Designing a minibinder for frataxin

The target is the intracellular iron chaperone frataxin from Jeotgalicoccus: MIFDAYLEKIKEKDKRTHVGEILEFIHEEFPELDCTVKWNQPFFLNEGTFIIAVSVAKNHMSIAPEEKTMEKFADRIDAAGYSKTKGLFKIKFSDKIDWQLLIDIIAFNIKDKNDYTRLWR

The starting binder is: NREELKEIFEEIVELGEEMEEEEKFPPLIDTEDVEDLFEDDSNPEDKENVYLMMIEFLEDVANKNPKNKKEADYYKDELKRIYKEFKKSQ

In silico complex, binder last:
């Protein structure tokens, strides 16, 4: 997996396993997405445009799907129990992962940005 | 030093949060994450990871809109200086 070198930098095995699970899931569900490391973090792109990024903090992963998508999915993010800002939401390593929410967010971004060719909106 | 590094990380997070809508980038951390990063000195790799993230972020800010280039370059140069001094003190 393209993210293997990134994952090896995460020293805590349980944290590394949780992050690896999310990255592998996204890659398997959306094999059309290009996987790259940008800003020293995992990024997923569709034909050059940004779709979603994952970052790792002390006790959570942060999912960055852009503000438009945060607004569209705000109620479902809250219902999943994830805290959020305007531009990201946080999945604690102790939380259950709402896989369908991730699928729907990524699918929305792919469709909403289908005419984009530049990295940022 | 450690306090300077925390402060400049917070300033760069705030720079990103205060950008106009058409210039924004997806944030990857917030100021709460910076506070958590500095509660514990046992994970120096985490500080290095955020440093590298912010260098690339500032390069993208500088490249996206010429009006932001001077400010982004200032923060990038200061972050490099502060991080170098922080590493020497470790």
């Amino acid at each position: 997996m393209i993210f293997d070198a990134y994952l090896e930098k995460i020293k805590e095995k349980d944290k590394r396993t949780h992050v690896g699970e999310i990255l592998e899931f996204i890659h398997e569900e959306f094999p059309e997405l290009d996987c790259t490391v940008k800003w020293n973090q995992p990024f997923f792109l569709n034909e050059g445009t940004f779709i979603i990024a994952v970052s790792v903090a002390k006790n959570h992963m942060s999912i960055a799907p852009e503000e438009k998508t945060m607004e569209k999915f705000a109620d479902r993010i809250d219902a999943a129990g994830y805290s959020k800002t305007k531009g990201l939401f946080k999945i604690k390593f102790s939380d259950k992962i709402d896989w369908q929410l991730l699928i729907d967010i990524i699918a929305f971004n792919i469709k909403d940005k289908n005419d984009y060719t530049r990295l940022w909106r | 030093n450690r306090e300077e590094l925390k402060e400049i990380f917070e300033e760069i997070v705030e720079l990103g949060e205060e950008m106009e809508e058409e210039e924004k980038f997806p944030p990857l951390i917030d100021t709460e994450d910076v506070e958590d990063l500095f509660e514990d000195d046992s994970n120096p790799e985490d500080k290095e990871n955020v440093y590298l993230m912010m260098i690339e972020f500032l390069e993208d800010v500088a490249n996206k809109n010429p009006k932001n280039k001077k400010e982004a370059d200032y923060y990038k140069d200061e972050l490099k200086r502060i991080y170098k001094e922080f590493k020497k003190s470790q």

All structures and binding outcomes here are computer predictions, not measurements.

What happens with D60→Y, in the binder's third helix? The swap is predicted to be damaging. Aspartate forms a salt bridge with target K38 and a hydrogen bond to target W39. Tyrosine rests against W39 and bonds to target W120, but has no charge to pair with the lysine, and binder L28 and F57 lose touch with W39. The starting design remains the baseline, the best so far.

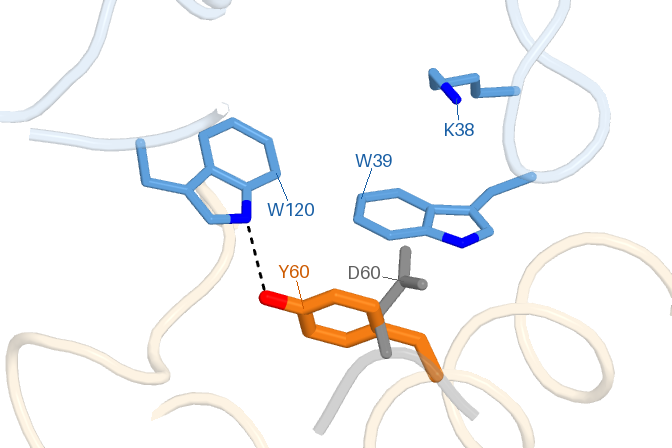
D60→Y beside target K38, W39 and W120, with the old side chain gray, the new one orange and target residues blue. Throughout, dashed lines are the polar contacts of just the one model drawn; the text counts only contacts that most of the models share.

How does K24→N/E39→D/E56→Q compare? It is predicted to be tolerated, with no real gain, so the baseline stays. Binder loop position 24 trades a salt bridge with target E67 for contact with target R121. The shorter acid at 39 still pairs with target K58. Glutamine at 56 keeps the hydrogen bond to the backbone of target W39 and adds one to that of N40, suggesting that this role needs no charge.

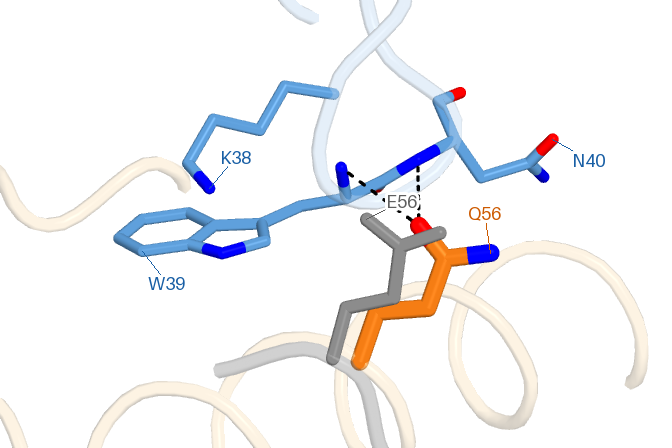
E56→Q with target K38, W39 and N40.

What about P26→W/E39→Q/D60→W? The modelled interface deteriorates, and the swaps are dropped. The binder shifts its pose, with the loop tryptophan at 26 leaving target F50 and reaching target E67 and G87. Glutamine at 39 only grazes target K58, and tryptophan at 60 gives up the salt bridge to target K38. Either the added bulk or the lost charges could be responsible.

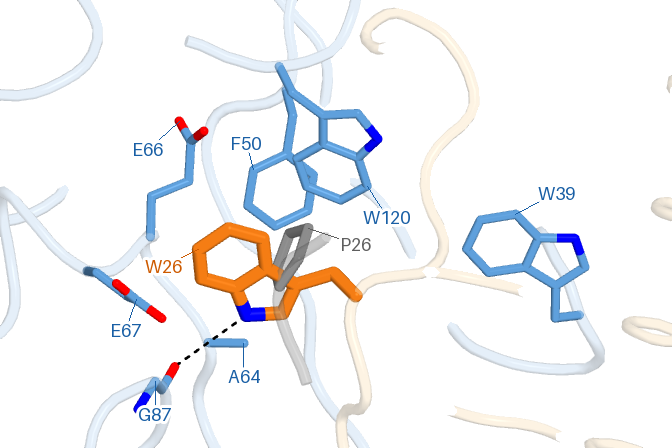
P26→W among target W39, F50, A64, E66, E67, G87 and W120.

Does E45→N, in the third helix, make a difference? The calculation sees essentially none, and the baseline stands. The salt bridge to target K11 gives way to a hydrogen bond with the backbone of target V56, while binder N43 and P44 pick up contacts nearby. That salt bridge appears replaceable.

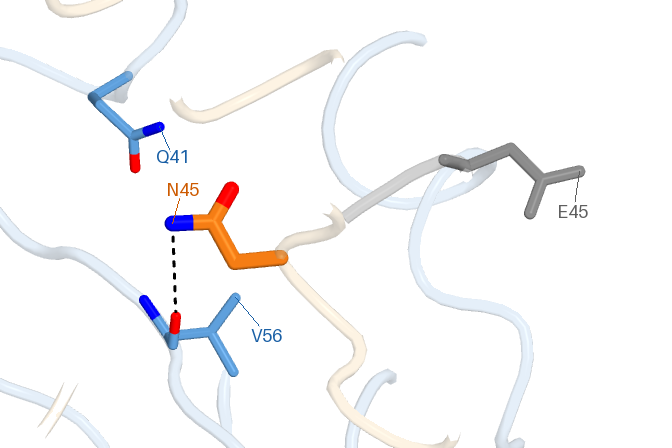
E45→N with target Q41 and V56, the old binder laid onto the new pose.

And E20→R/E45→N/L52→I? This design is favored by the calculation and becomes the baseline. Position 20, in the first helix, has no steady contact before or after. Asparagine at 45 now bonds to the backbone of target K9, and isoleucine at 52 lies against target N40 as leucine did. Binder P26 gains contact with target W39, and binder E21 no longer sits near the like-charged target E67. Since E45→N alone changed little, the gain probably involves the other swaps.

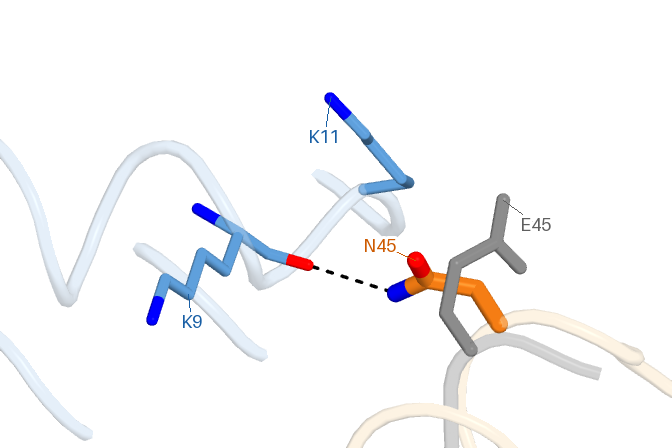
E45→N with target K9 and K11.

What does I8→L do in the first helix? The modelled interface is about the same, and the swap is not kept. Neither of these similar hydrophobic residues makes steady contact with the target.

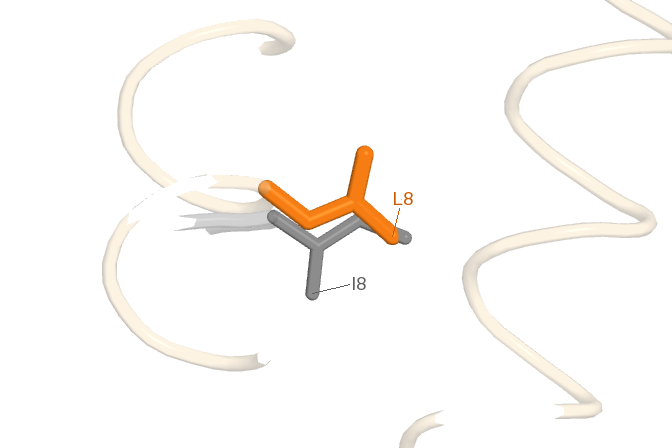
I8→L, with no target residue close enough to be drawn.

How does M53→L fare in the third helix? It is disfavored by the calculation, so methionine stays. Both side chains lie against target W39 and Q41, and the contacts alone do not explain the loss. Flexible, unbranched methionine may fit that surface more closely than leucine.

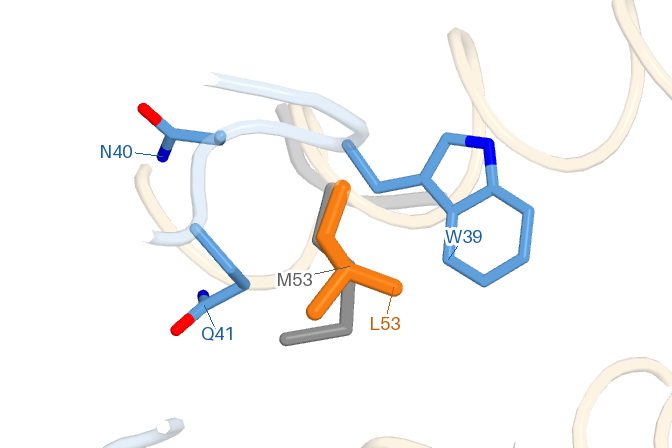
M53→L with target W39, N40 and Q41.

What comes of D30→Y/N49→Q? The pair is predicted to be severely damaging and is discarded. Tyrosine at loop position 30 lies against target T85, L88 and K90, but the salt bridge to K90 is gone. Glutamine at 49 adds a hydrogen bond to target N40, while binder L28 comes away from target W39, Q41 and F43. The lost charge pair and the disturbed loop are plausible causes, though neither swap is tested alone.

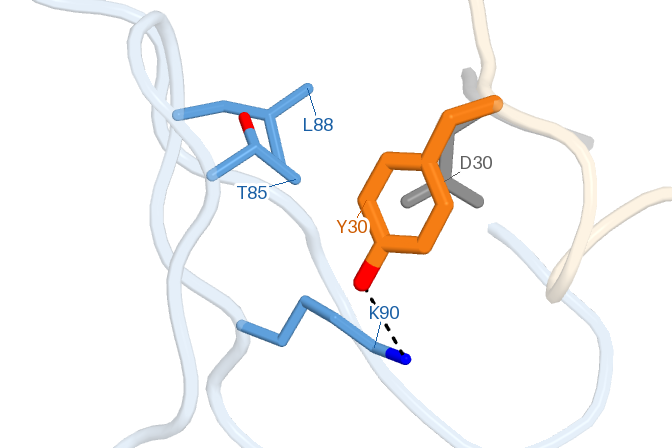
D30→Y with target T85, L88 and K90.

What is the effect of P26→F/I52→E? The modelled interface deteriorates, leaving the baseline unchanged. Proline at 26 nestles among target W39, F43, F50 and W120. Phenylalanine instead sits by target G87 and L88, which binder P27 stops touching. Glutamate at 52 replaces packing on target N40 with a hydrogen bond. As with tryptophan earlier, a large ring seems a poor substitute for compact proline.

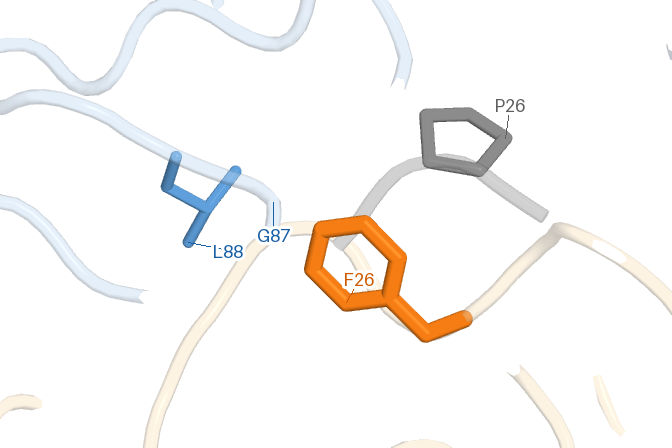
P26→F with target G87 and L88, the old binder laid onto the new pose.

Where does D30→R/D33→E lead? The calculation strongly disfavors it, and it is set aside. Both aspartates pair with target K90, and binder D33, in the second helix, also bonds to target H60. The variant cannot be placed reliably, so its contacts are unknown. Arginine would bring positive charge toward the lysine, a likely source of repulsion.

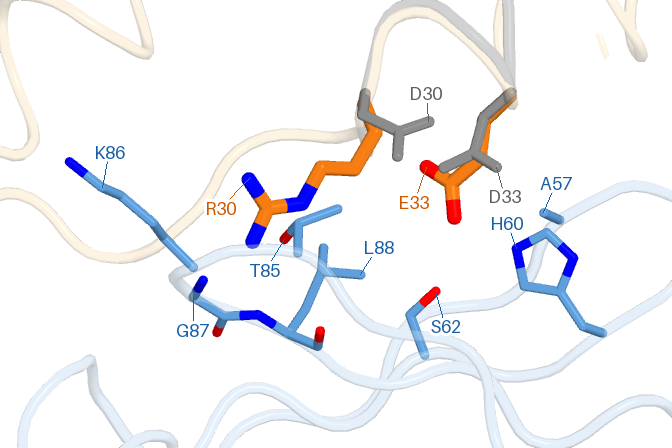
D30→R/D33→E laid onto the earlier pose, with target A57, H60, S62, T85, K86, G87 and L88.

What about N43→D, in the loop before the third helix? It is predicted to be damaging and is not kept. Asparagine just brushes target E12, whereas aspartate has no steady contact, perhaps because the acids repel. Farther away, binder L28 loses its contacts with target Q41 and F43 and its backbone hydrogen bond to target S55.

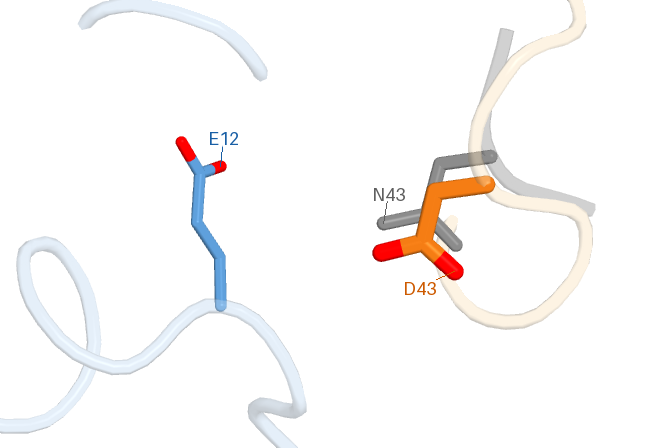
N43→D with target E12.

How does E23→H, in the first helix, turn out? The modelled interface improves, making this the new baseline. Neither residue touches the target steadily, so the contacts offer no direct explanation. Binder R20 gains a salt bridge with target E67, but that also appeared in disfavored designs. Binder L28 loses the same contacts as in the previous design, so their loss need not be decisive.

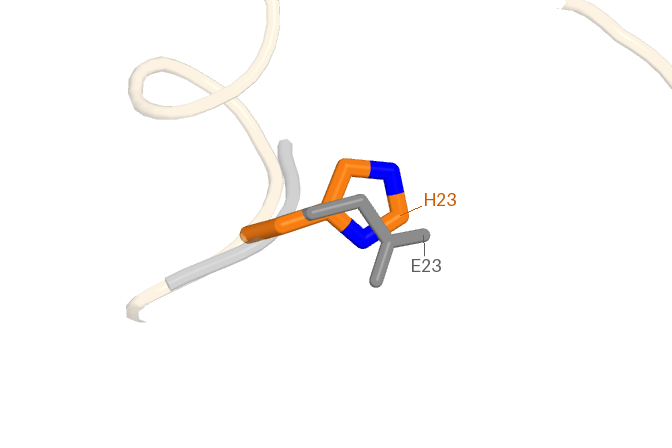
E23→H, with no target residue near enough to be shown.

What happens with F25→I/D30→E/F57→Y? The modelled interface deteriorates sharply, and the baseline holds. Isoleucine at loop position 25 still touches target W39 and W120, and tyrosine at 57, in the third helix, still touches W39. Glutamate at 30 loses the salt bridge to target K90 despite keeping the charge, so side-chain length may matter there. The tyrosine's added hydroxyl could also contribute.

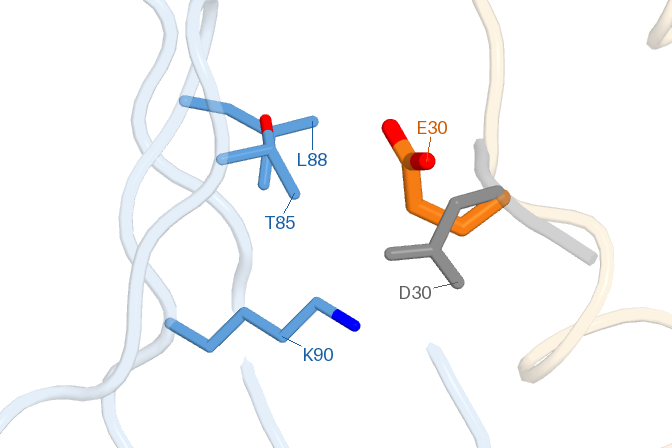
D30→E with target T85, L88 and K90.

And N1→G/P27→V/D46→L? The combination is predicted to be advantageous and is carried forward. Position 1 stays clear of the target, and valine at 27 touches target G87 and L88 more lightly than proline did. At 46, in the third helix, leucine exchanges a salt bridge with target K15 for packing against target A57 and K58, whose long side chain offers nonpolar surface. Binder L28 regains target Q41, F43 and S55. Either packing gain may help, but no swap is isolated.

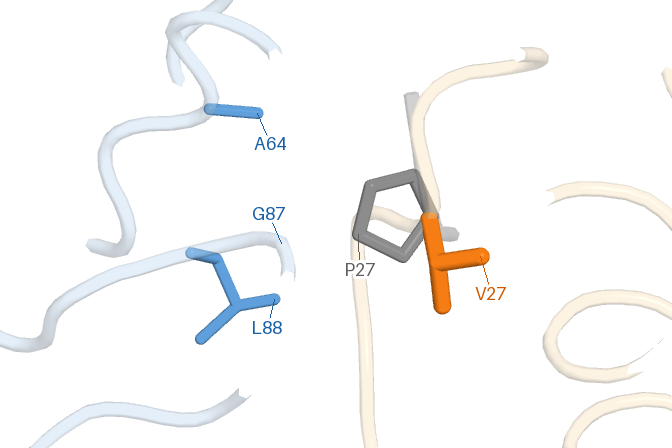
P27→V with target A64, G87 and L88.

How does D36→Y/F57→Y compare? It is predicted to be highly damaging and is dropped. In the baseline, binder D36 in the second helix lies against target K58 and makes a backbone hydrogen bond with it, while binder F57 rests on target W39. No dependable pose emerges for the variant. F57→Y recurs from an earlier steep loss, which makes it a suspect without proving it the cause.

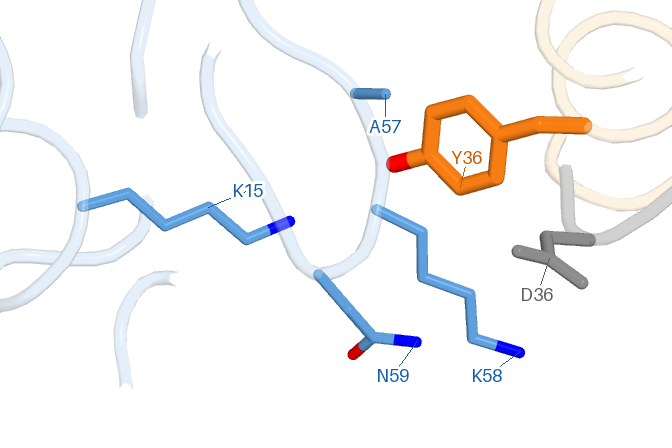
D36→Y with target K15, A57, K58 and N59.

What does E39→W/F57→V do? The calculation heavily disfavors it, again without a trustworthy pose, and the baseline remains. Tryptophan removes an acid that pairs with target K58, and valine is much smaller than the ring that meets target W39. Either could undermine the fit.

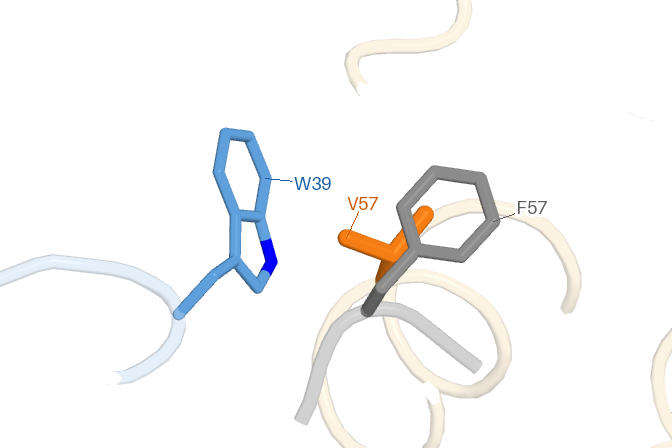
F57→V with target W39.

What comes of K24→N/F25→I? The modelled interface improves, and both swaps join the baseline. Lysine at 24 lies against target R121. Asparagine keeps that contact, adds a hydrogen bond to the arginine's backbone and removes a positive charge beside it, which may explain the gain. Isoleucine at 25 keeps contact with target W39 and W120, so the earlier loss involving F25→I more likely came from its companion swaps.

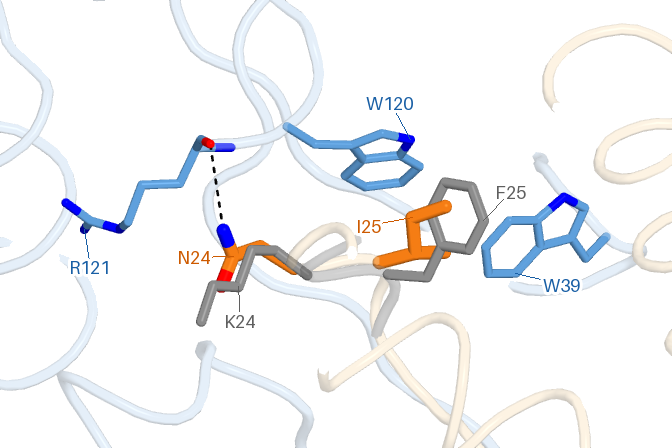
K24→N/F25→I with target W39, W120 and R121.

How does R20→T/L46→V/E56→A fare? It is strongly disfavored by the calculation and is not adopted. Threonine at 20 touches target E67 but cannot form arginine's salt bridge. Valine at 46 no longer reaches target A57 and K58, and alanine at 56 loses the hydrogen bonds to the backbone of target W39 and N40. Each shorter side chain gives something up, and their shares of the loss cannot be separated.

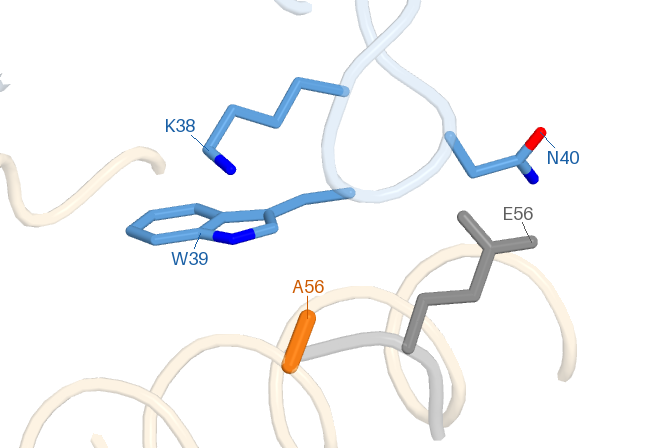
E56→A with target K38, W39 and N40.

The best design overall carries N1→G/E20→R/E23→H/K24→N/F25→I/P27→V/E45→N/D46→L/L52→I. It is predicted to bind far better than the start, with a confidently modelled interface: GREELKEIFEEIVELGEEMREEHNIPVLIDTEDVEDLFEDDSNPNLKENVYIMMIEFLEDVANKNPKNKKEADYYKDELKRIYKEFKKSQ

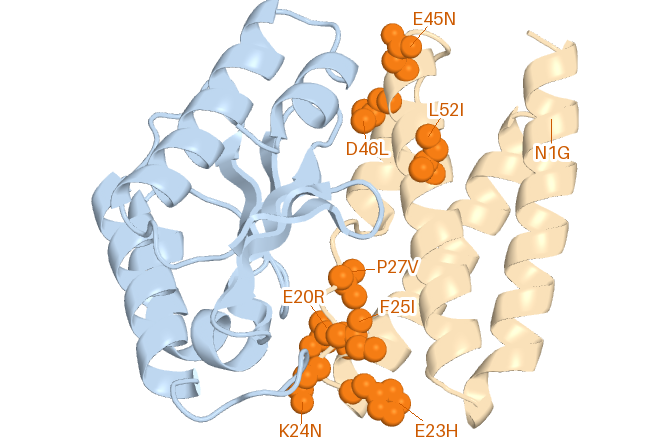
The final complex, with the target pale blue, the binder pale orange and side chains that differ from the start as orange spheres.

So what does this target want from a binder? The predictions favor nonpolar side chains around target W39 and its aromatic neighbors F43, F50 and W120. The binder supplies these with isoleucine or phenylalanine at 25, compact proline at 26, leucine at 28, methionine at 53 and phenylalanine at 57. Around that core, they favor acids facing the target's lysines: binder D30, E32 and D33 at K90, binder E39 and D40 at K58, and binder D60 at K38.

The favored design also has glutamate at 56 bonding to the target's backbone, a role glutamine can fill. Binder L46 lies against target A57 and K58, binder N24 meets target R121, and binder R20 pairs with target E67.

The predictions argue against leucine at 53, aspartate at 43 and aromatic rings at 60. They also discourage large rings at 26, replacing D30 or F57, removing the acid at 39, and shortening 20, 46 and 56 together, though that evidence comes only from combined swaps.